The starting design is a 94-residue minibinder that lays its second and third helices against the target, an HMA domain-containing protein from Pseudomonadota.

Target sequence: MPTTTLVITGMQSDDCLRTVMNAIQDLPCIGYVDVSMTTGEATIEHTPMVSEGDIRAAIEGAGFPTK

Starting design: SLLRRVRAAIRLLQDILAFINRNLPGNRDLRATARSLIAFARRIDRIASSPGISPAGRRYAERLFRTALRHMAKFIPALEEATRDARTGHHHNN

Computed backbone of the complex, before any changes:
Amino acid sequence: MPTTTLVITGMQSDDCLRTVMNAIQDLPCIGYVDVSMTTGEATIEHTPMVSEGDIRAAIEGAGFPTK
Amino acid sequence: SLLRRVRAAIRLLQDILAFINRNLPGNRDLRATARSLIAFARRIDRIASSPGISPAGRRYAERLFRTALRHMAKFIPALEEATRDARTGHHHNN
Repeated sequence: MPTTTLVITGMQSDDCLRTVMNAIQDLPCIGYVDVSMTTGEATIEHTPMVSEGDIRAAIEGAGFPTK
Repeated sequence: SLLRRVRAAIRLLQDILAFINRNLPGNRDLRATARSLIAFARRIDRIASSPGISPAGRRYAERLFRTALRHMAKFIPALEEATRDARTGHHHNN
């Protein structure tokens, strides 16, 4: 499965992490998701039918900028 | 109704998965996509079938289903292209 890595900024609490996880998993075709509160790094396994842009848009729509 | 549409989508995706397994057995990405869409649609079914679902819960399930439909709309042309490529034997230029 393709893997996207990106950095999420602005996560200040466990509630923020939950919101980010929910936003990613509201997309279809998402497999494994790992998000670090310490570094903001996210690793997302997905099919090619979901793009990095789809993932970024979901996270940013939830209120968290990505790099 | 939402449930009827979701269940019809699951049946279609299951037929597509069977087609991939018979005709495109080496295409792991299409098979993974079909399986993932089925799992996502089954999640929508579970949410929409919940006893006492609130109006907000129904709107959420409807939003997830619209997202699923958007991705299915991209999936069908990709499936058609892979089928054409397999029949012509041309894989290098995608």

The site consists mostly of two stretches of the target, Q25 to G31 and T47 to V50, along with D54. Binder helix 2 runs past the target's P48, T47 and C29 toward D26, while helix 3 reaches from D26 across P28 to M49 and D54. All structures and binding effects here are computed, not measured. Each mutant is made from the best design so far, called the reference, and compared with it.

## Position 32

Q: The binder's A32, in helix 2, only grazes the target's T47. What does A32->D do?

A: Predicted affinity stays about level, and the reference is unchanged. The aspartate just brushes target M1 and T47, so its charge probably finds little to interact with.

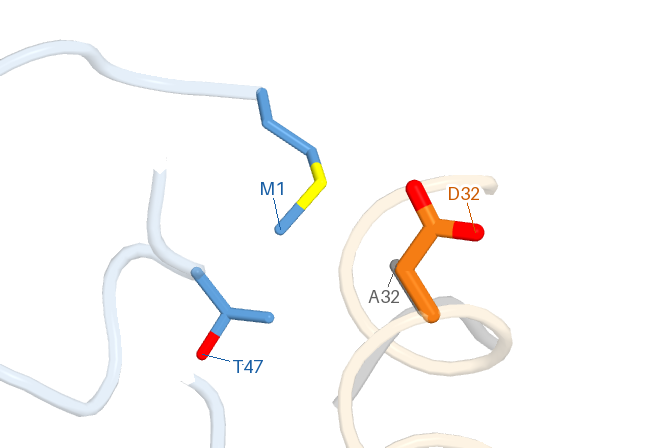
A32->D beside target M1 and T47, with the old side chain gray, the new one orange and target residues blue. The close-ups each come from a single predicted structure, whose polar contacts are dashed; the text follows the consensus of the predictions, so the two can differ.

## Position 33

Q: Next door, the binder's T33 hydrogen-bonds to target T47 and packs against T47 and M49. How does T33->Y fare?

A: It brings a predicted loss and is dropped. The mutant cannot be placed on the target with confidence, so its contacts are unknown. A tyrosine ring may be too bulky here.

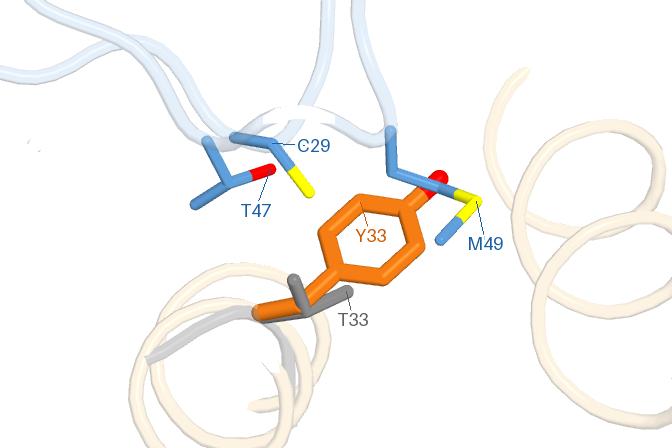
T33->Y laid onto the earlier design's pose, with target C29, T47 and M49.

## Position 71

Q: In helix 3, the binder's H71 rests on target P28. What follows from H71->F?

A: Predicted affinity rises sharply, and this mutant becomes the reference. F71 packs against target L27, P28, M49, V50 and D54, and the binder's R70 gains a salt bridge to D54. A nonpolar ring likely suits this largely hydrophobic patch better than polar histidine does.

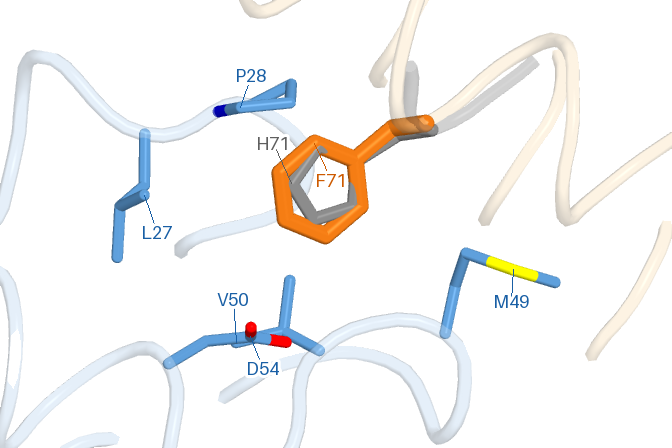
H71->F among target L27, P28, M49, V50 and D54.

## Positions 32 and 64

Q: The binder's A32 skims target T47, and its L64, in helix 3, packs on target D26. What if A32->E and L64->G come together?

A: The pair gives a large predicted loss and is discarded. E32 hardly reaches target M1 and T47, G64 makes no lasting contact, and binder R43 and R63 lose their salt bridges to D26. Glycine removes packing and can loosen a helix, making it the likelier cause, though neither change is tested alone.

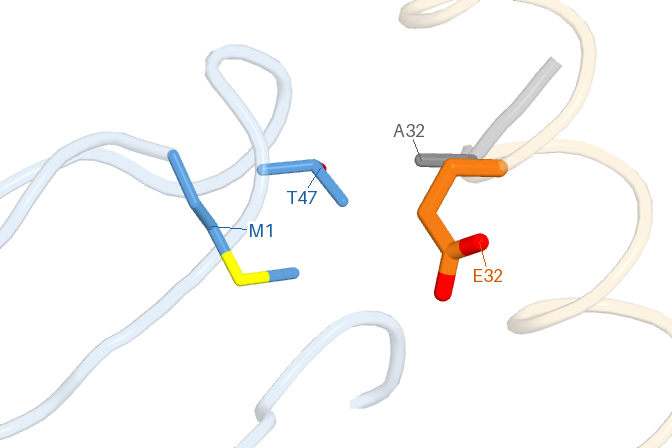
A32->E near target M1 and T47.

## Position 37

Q: The binder's L37, in helix 2, lies against target P28 and C29. Does L37->M make a difference?

A: Hardly any is predicted, so leucine stays. Methionine touches the same residues, apparently standing in as a hydrophobic side chain of similar size.

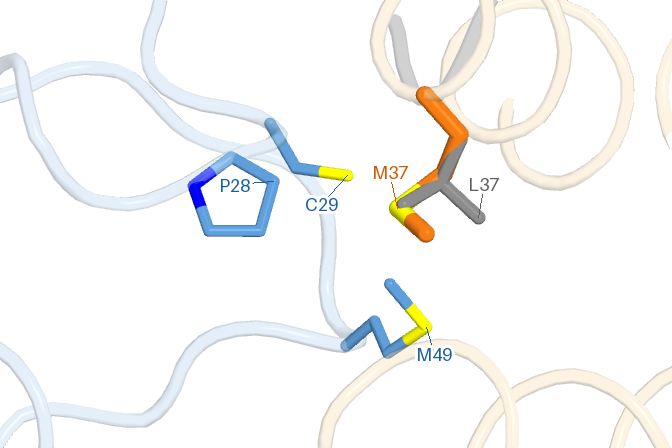
L37->M with target P28, C29 and M49.

## Position 60

Q: From helix 3, the binder's Y60 both hydrogen-bonds to target D26 and packs against it. What comes of Y60->K?

A: Predicted affinity falls, and tyrosine is retained. Despite its opposite charge, lysine scarcely meets D26. The rigid ring probably holds a hydrogen-bond donor in place as a flexible chain does not.

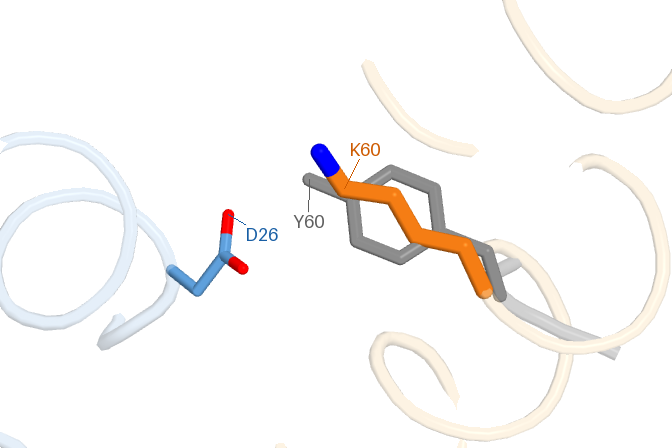
Y60->K beside target D26.

## Positions 40 and 71

Q: The binder's F40, in helix 2, covers target D26, L27 and P28, and its F71 sits on the patch spanning P28 and M49. What happens with F40->N and F71->M?

A: The predicted loss is large, and both phenylalanines stay. No reliable binding pose emerges. Removing both rings plausibly strips away much of the nonpolar packing, but this mutant cannot apportion the effect.

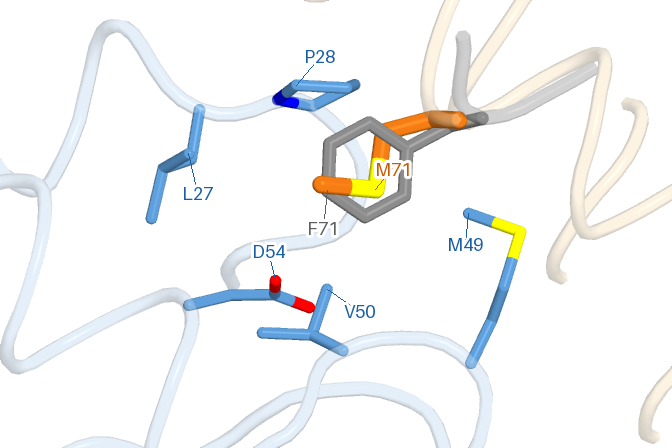
F71->M with target L27, P28, M49, V50 and D54.

## Position 74

Q: In helix 3, the binder's K74 packs on target M49, hydrogen-bonds to its backbone and forms a salt bridge with target D54. Where does K74->L lead?

A: To a steep fall in predicted affinity, so lysine remains. Leucine makes only glancing contact with M49. It has neither a charge nor a side-chain donor, which likely explains the loss.

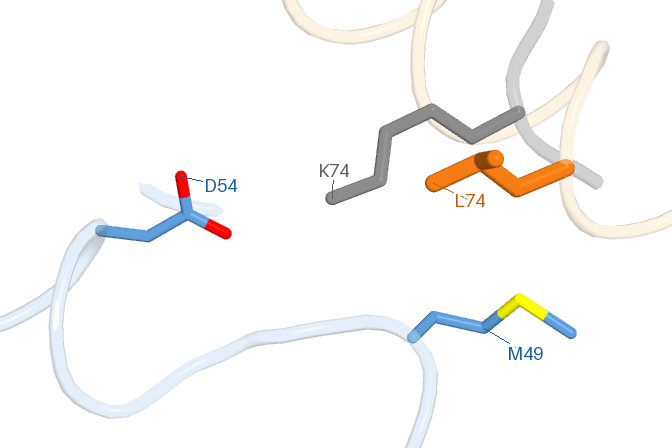
K74->L near target M49 and D54.

## Position 35

Q: The binder's R35, in helix 2, has no persistent contact with the target. What is the effect of R35->K?

A: The prediction is essentially unchanged, and the reference stands. Lysine preserves the charge and likewise stays clear of the target.

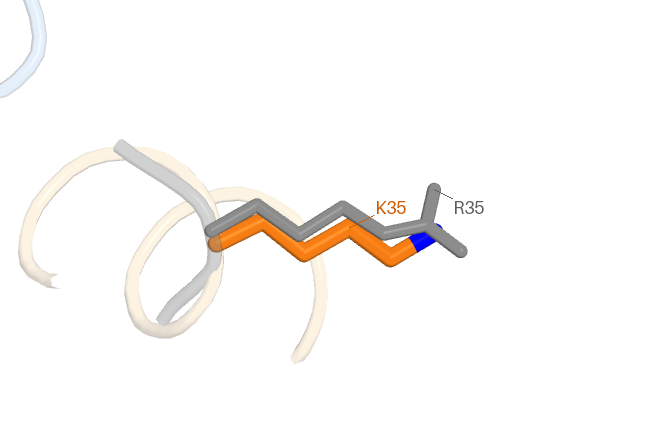
R35->K, with no target residue close enough to be drawn.

## Position 29

Q: The binder's D29, in helix 2, leans on target P48. How does D29->N compare?

A: Predicted affinity holds about steady, and the change is not kept. Asparagine leans on P48 too, suggesting that this contact does not depend on charge.

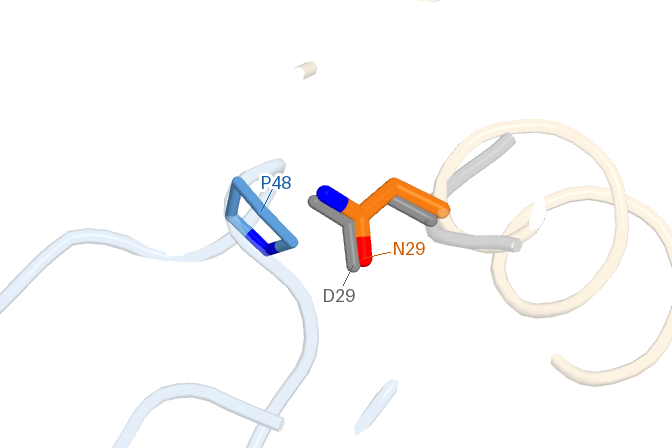
D29->N against target P48.

## Position 33 again

Q: The binder's T33 still hydrogen-bonds to target T47 and packs on T47 and M49. What about T33->S?

A: This is a predicted gain, and the mutant takes over as the reference. Serine keeps the hydrogen bond but gives up packing, while binder L37 stops packing on target C29 and binder K74 on M49. These contacts do not explain the gain, although a preference for small residues would also fit the tyrosine result.

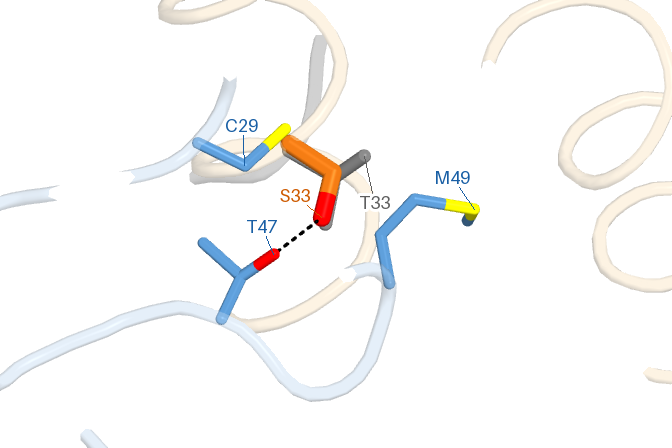
T33->S with target C29, T47 and M49.

## Position 64

Q: The binder's L64 packs against target D26. What does L64->H do on its own?

A: Predicted affinity drops a long way, and leucine is kept. Histidine still touches D26, but binder Y60 no longer packs there and binder R63 loses its salt bridge. Since the glycine-containing mutant also lost that bridge, leucine may help arrange its neighbors around D26.

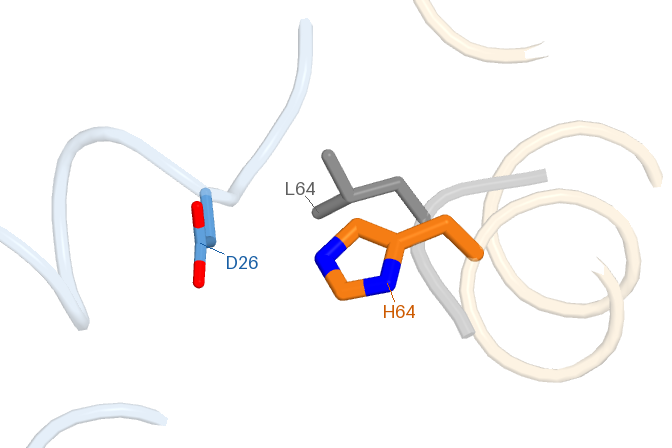
L64->H beside target D26.

## Positions 36 and 37

Q: In helix 2, the binder's S36 touches target C29, and its L37 now touches just P28. How do S36->Y and L37->M fare together?

A: Predicted affinity rises, and both changes enter the reference. Y36 spreads over target M1, C29, I30, G31 and T47, M37 packs on C29, and binder R70 loses its salt bridge to D54. L37->M alone was about neutral in an earlier reference, so the broad tyrosine ring is the likelier source, though the changes may cooperate.

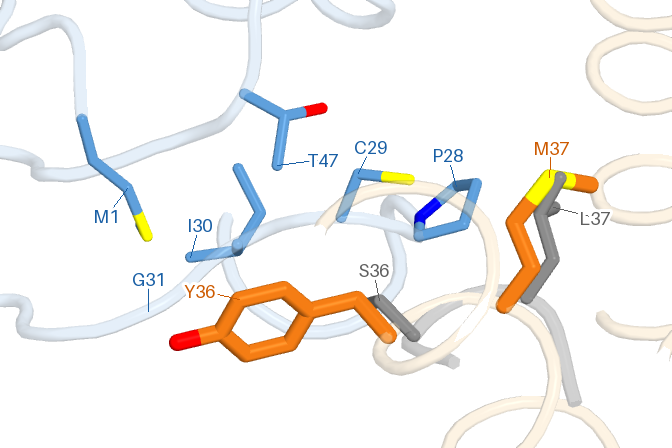
S36->Y and L37->M with target M1, P28, C29, I30, G31 and T47.

## Position 71 again

Q: The binder's F71 contacts target L27, P28, M49, V50 and D54. What happens with F71->R?

A: A large predicted loss follows, leaving the reference as it is. The mutant has no trustworthy pose. Although D54 is nearby, burying a charge against a mostly nonpolar patch is probably costly.

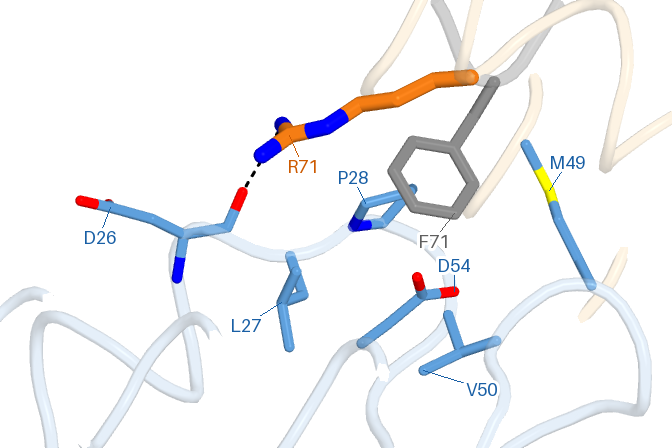
F71->R with target D26, L27, P28, M49, V50 and D54.

## Positions 33 and 40

Q: The binder's S33 hydrogen-bonds to and packs on target T47, while its F40 covers target D26 to P28. What do S33->R and F40->S produce?

A: Predicted affinity falls heavily, and neither is carried forward. The binder's placement is too uncertain to read contacts from. Crowding at position 33, lost packing at 40, or both could be responsible.

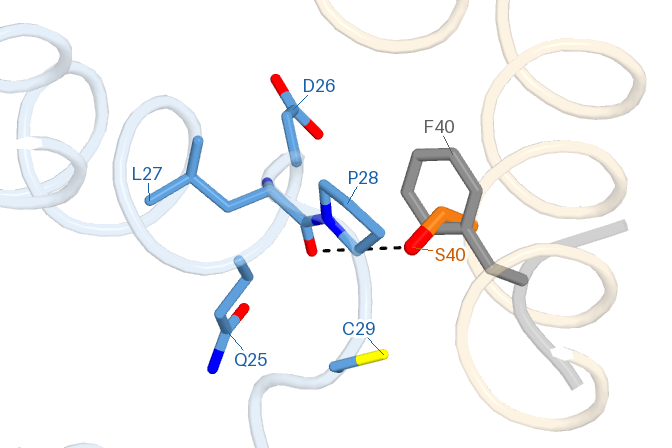
F40->S near target Q25, D26, L27, P28 and C29.

## Position 40

Q: With the binder's F40 packed on target D26, L27 and P28, what does F40->H do alone?

A: The result is a predicted loss, so F40 stays. Histidine hydrogen-bonds to the D26 backbone and packs on D26 and P28, but leaves L27, and binder R43 loses its hydrogen bond to the target's Q25 backbone. The new bond apparently cannot make up for these losses and a less hydrophobic ring.

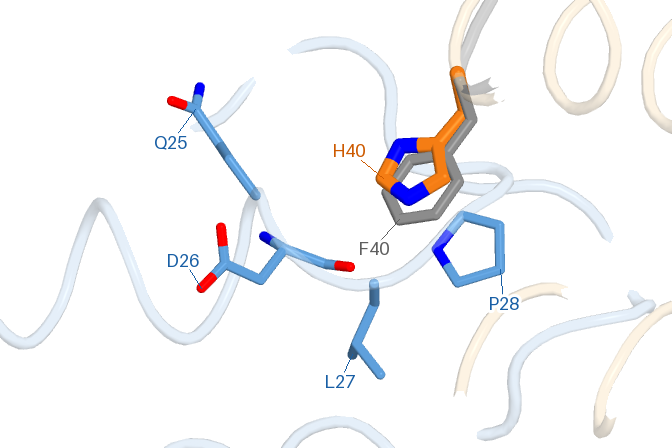
F40->H with target Q25, D26, L27 and P28.

## Position 43

Q: From helix 2, the binder's R43 hydrogen-bonds to the backbone of target Q25 and forms a salt bridge with D26. How does R43->V turn out?

A: Predicted affinity declines, and arginine is retained. Valine makes no sustained contact with the target, presumably because it lacks both the reach and the charge.

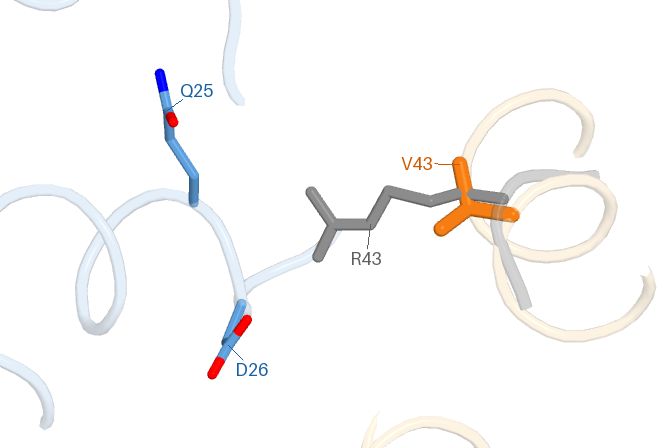
R43->V near target Q25 and D26.

## Position 71 revisited

Q: The binder's F71 still spans target L27, P28, M49, V50 and D54. What does F71->M do without an accompanying change?

A: It gives a predicted loss and is set aside. Methionine holds on to P28 and M49 but misses the rest. Together with the histidine and arginine results, this suggests that the patch favors a side chain that is both broad and nonpolar.

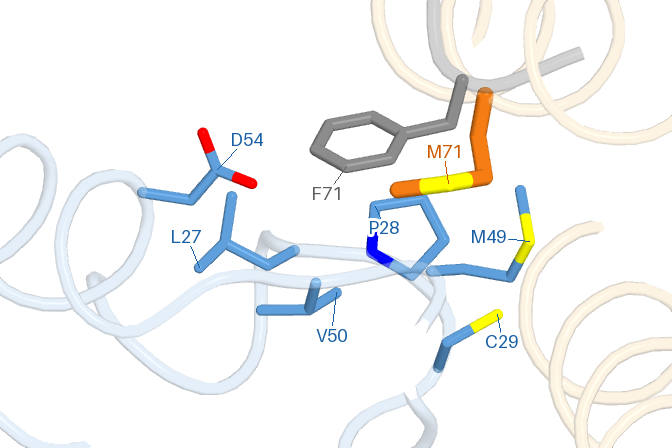
F71->M with target L27, P28, C29, M49, V50 and D54.

## Position 74 again

Q: The binder's K74 hydrogen-bonds to the backbone of target M49 and pairs with target D54. What follows from K74->R?

A: Little changes in predicted affinity, and the reference keeps lysine. Arginine reproduces both interactions. Given the leucine result, what seems to matter is a long, positively charged donor.

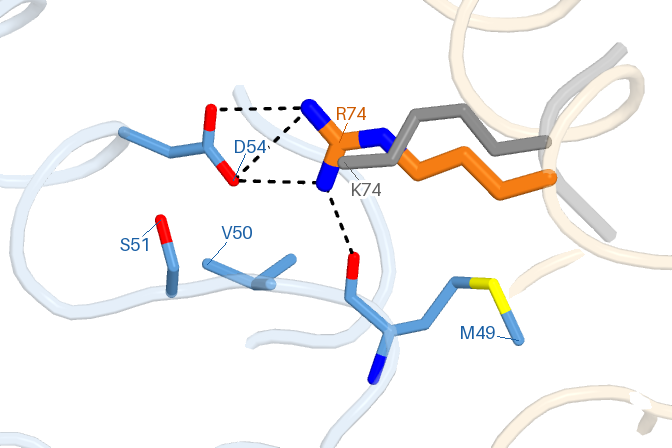
K74->R with target M49, V50, S51 and D54.

## What the target wants

The best design overall carries H71->F, T33->S, S36->Y and L37->M. It shows a large predicted gain over the start, and its interface is modelled with confidence.

Final design: SLLRRVRAAIRLLQDILAFINRNLPGNRDLRASARYMIAFARRIDRIASSPGISPAGRRYAERLFRTALRFMAKFIPALEEATRDARTGHHHNN

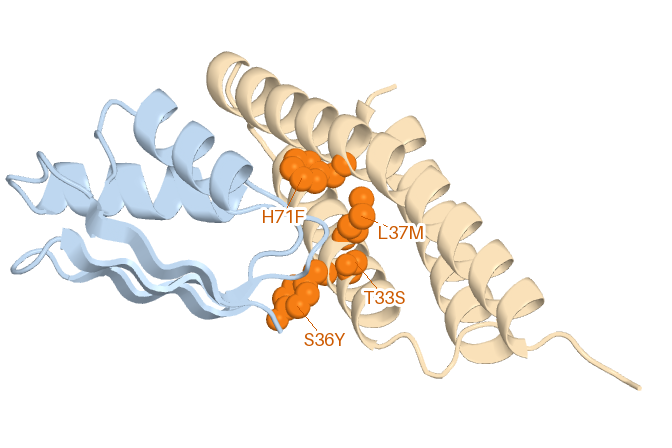
The whole final complex, with the target pale blue, the binder pale orange and the side chains that differ from the start as orange spheres.

The predictions favor nonpolar rings on either side of target P28: binder F71 on the patch that includes L27, M49 and V50, and binder F40 over D26 to P28. Around target D26 they favor binder R43 for charge and reach, Y60 for its hydrogen bond and L64 for packing; R63 also pairs with D26 but is never varied. Target D54 and the M49 backbone suit lysine or arginine at binder position 74.

Near target T47, the predictions prefer a small hydroxyl side chain at binder position 33, serine over threonine. They also favor tyrosine at 36, lying across target C29 to G31, though it is tested only alongside M37. Binder positions 29, 32, 35 and 37 tolerate the single changes tried.

The predictions argue against bulk at binder position 33, polar residues at 40 or 71, and uncharged replacements at 43 or 74. They also discourage giving up Y60 or L64, even for a residue that looks able to pair with the target's D26.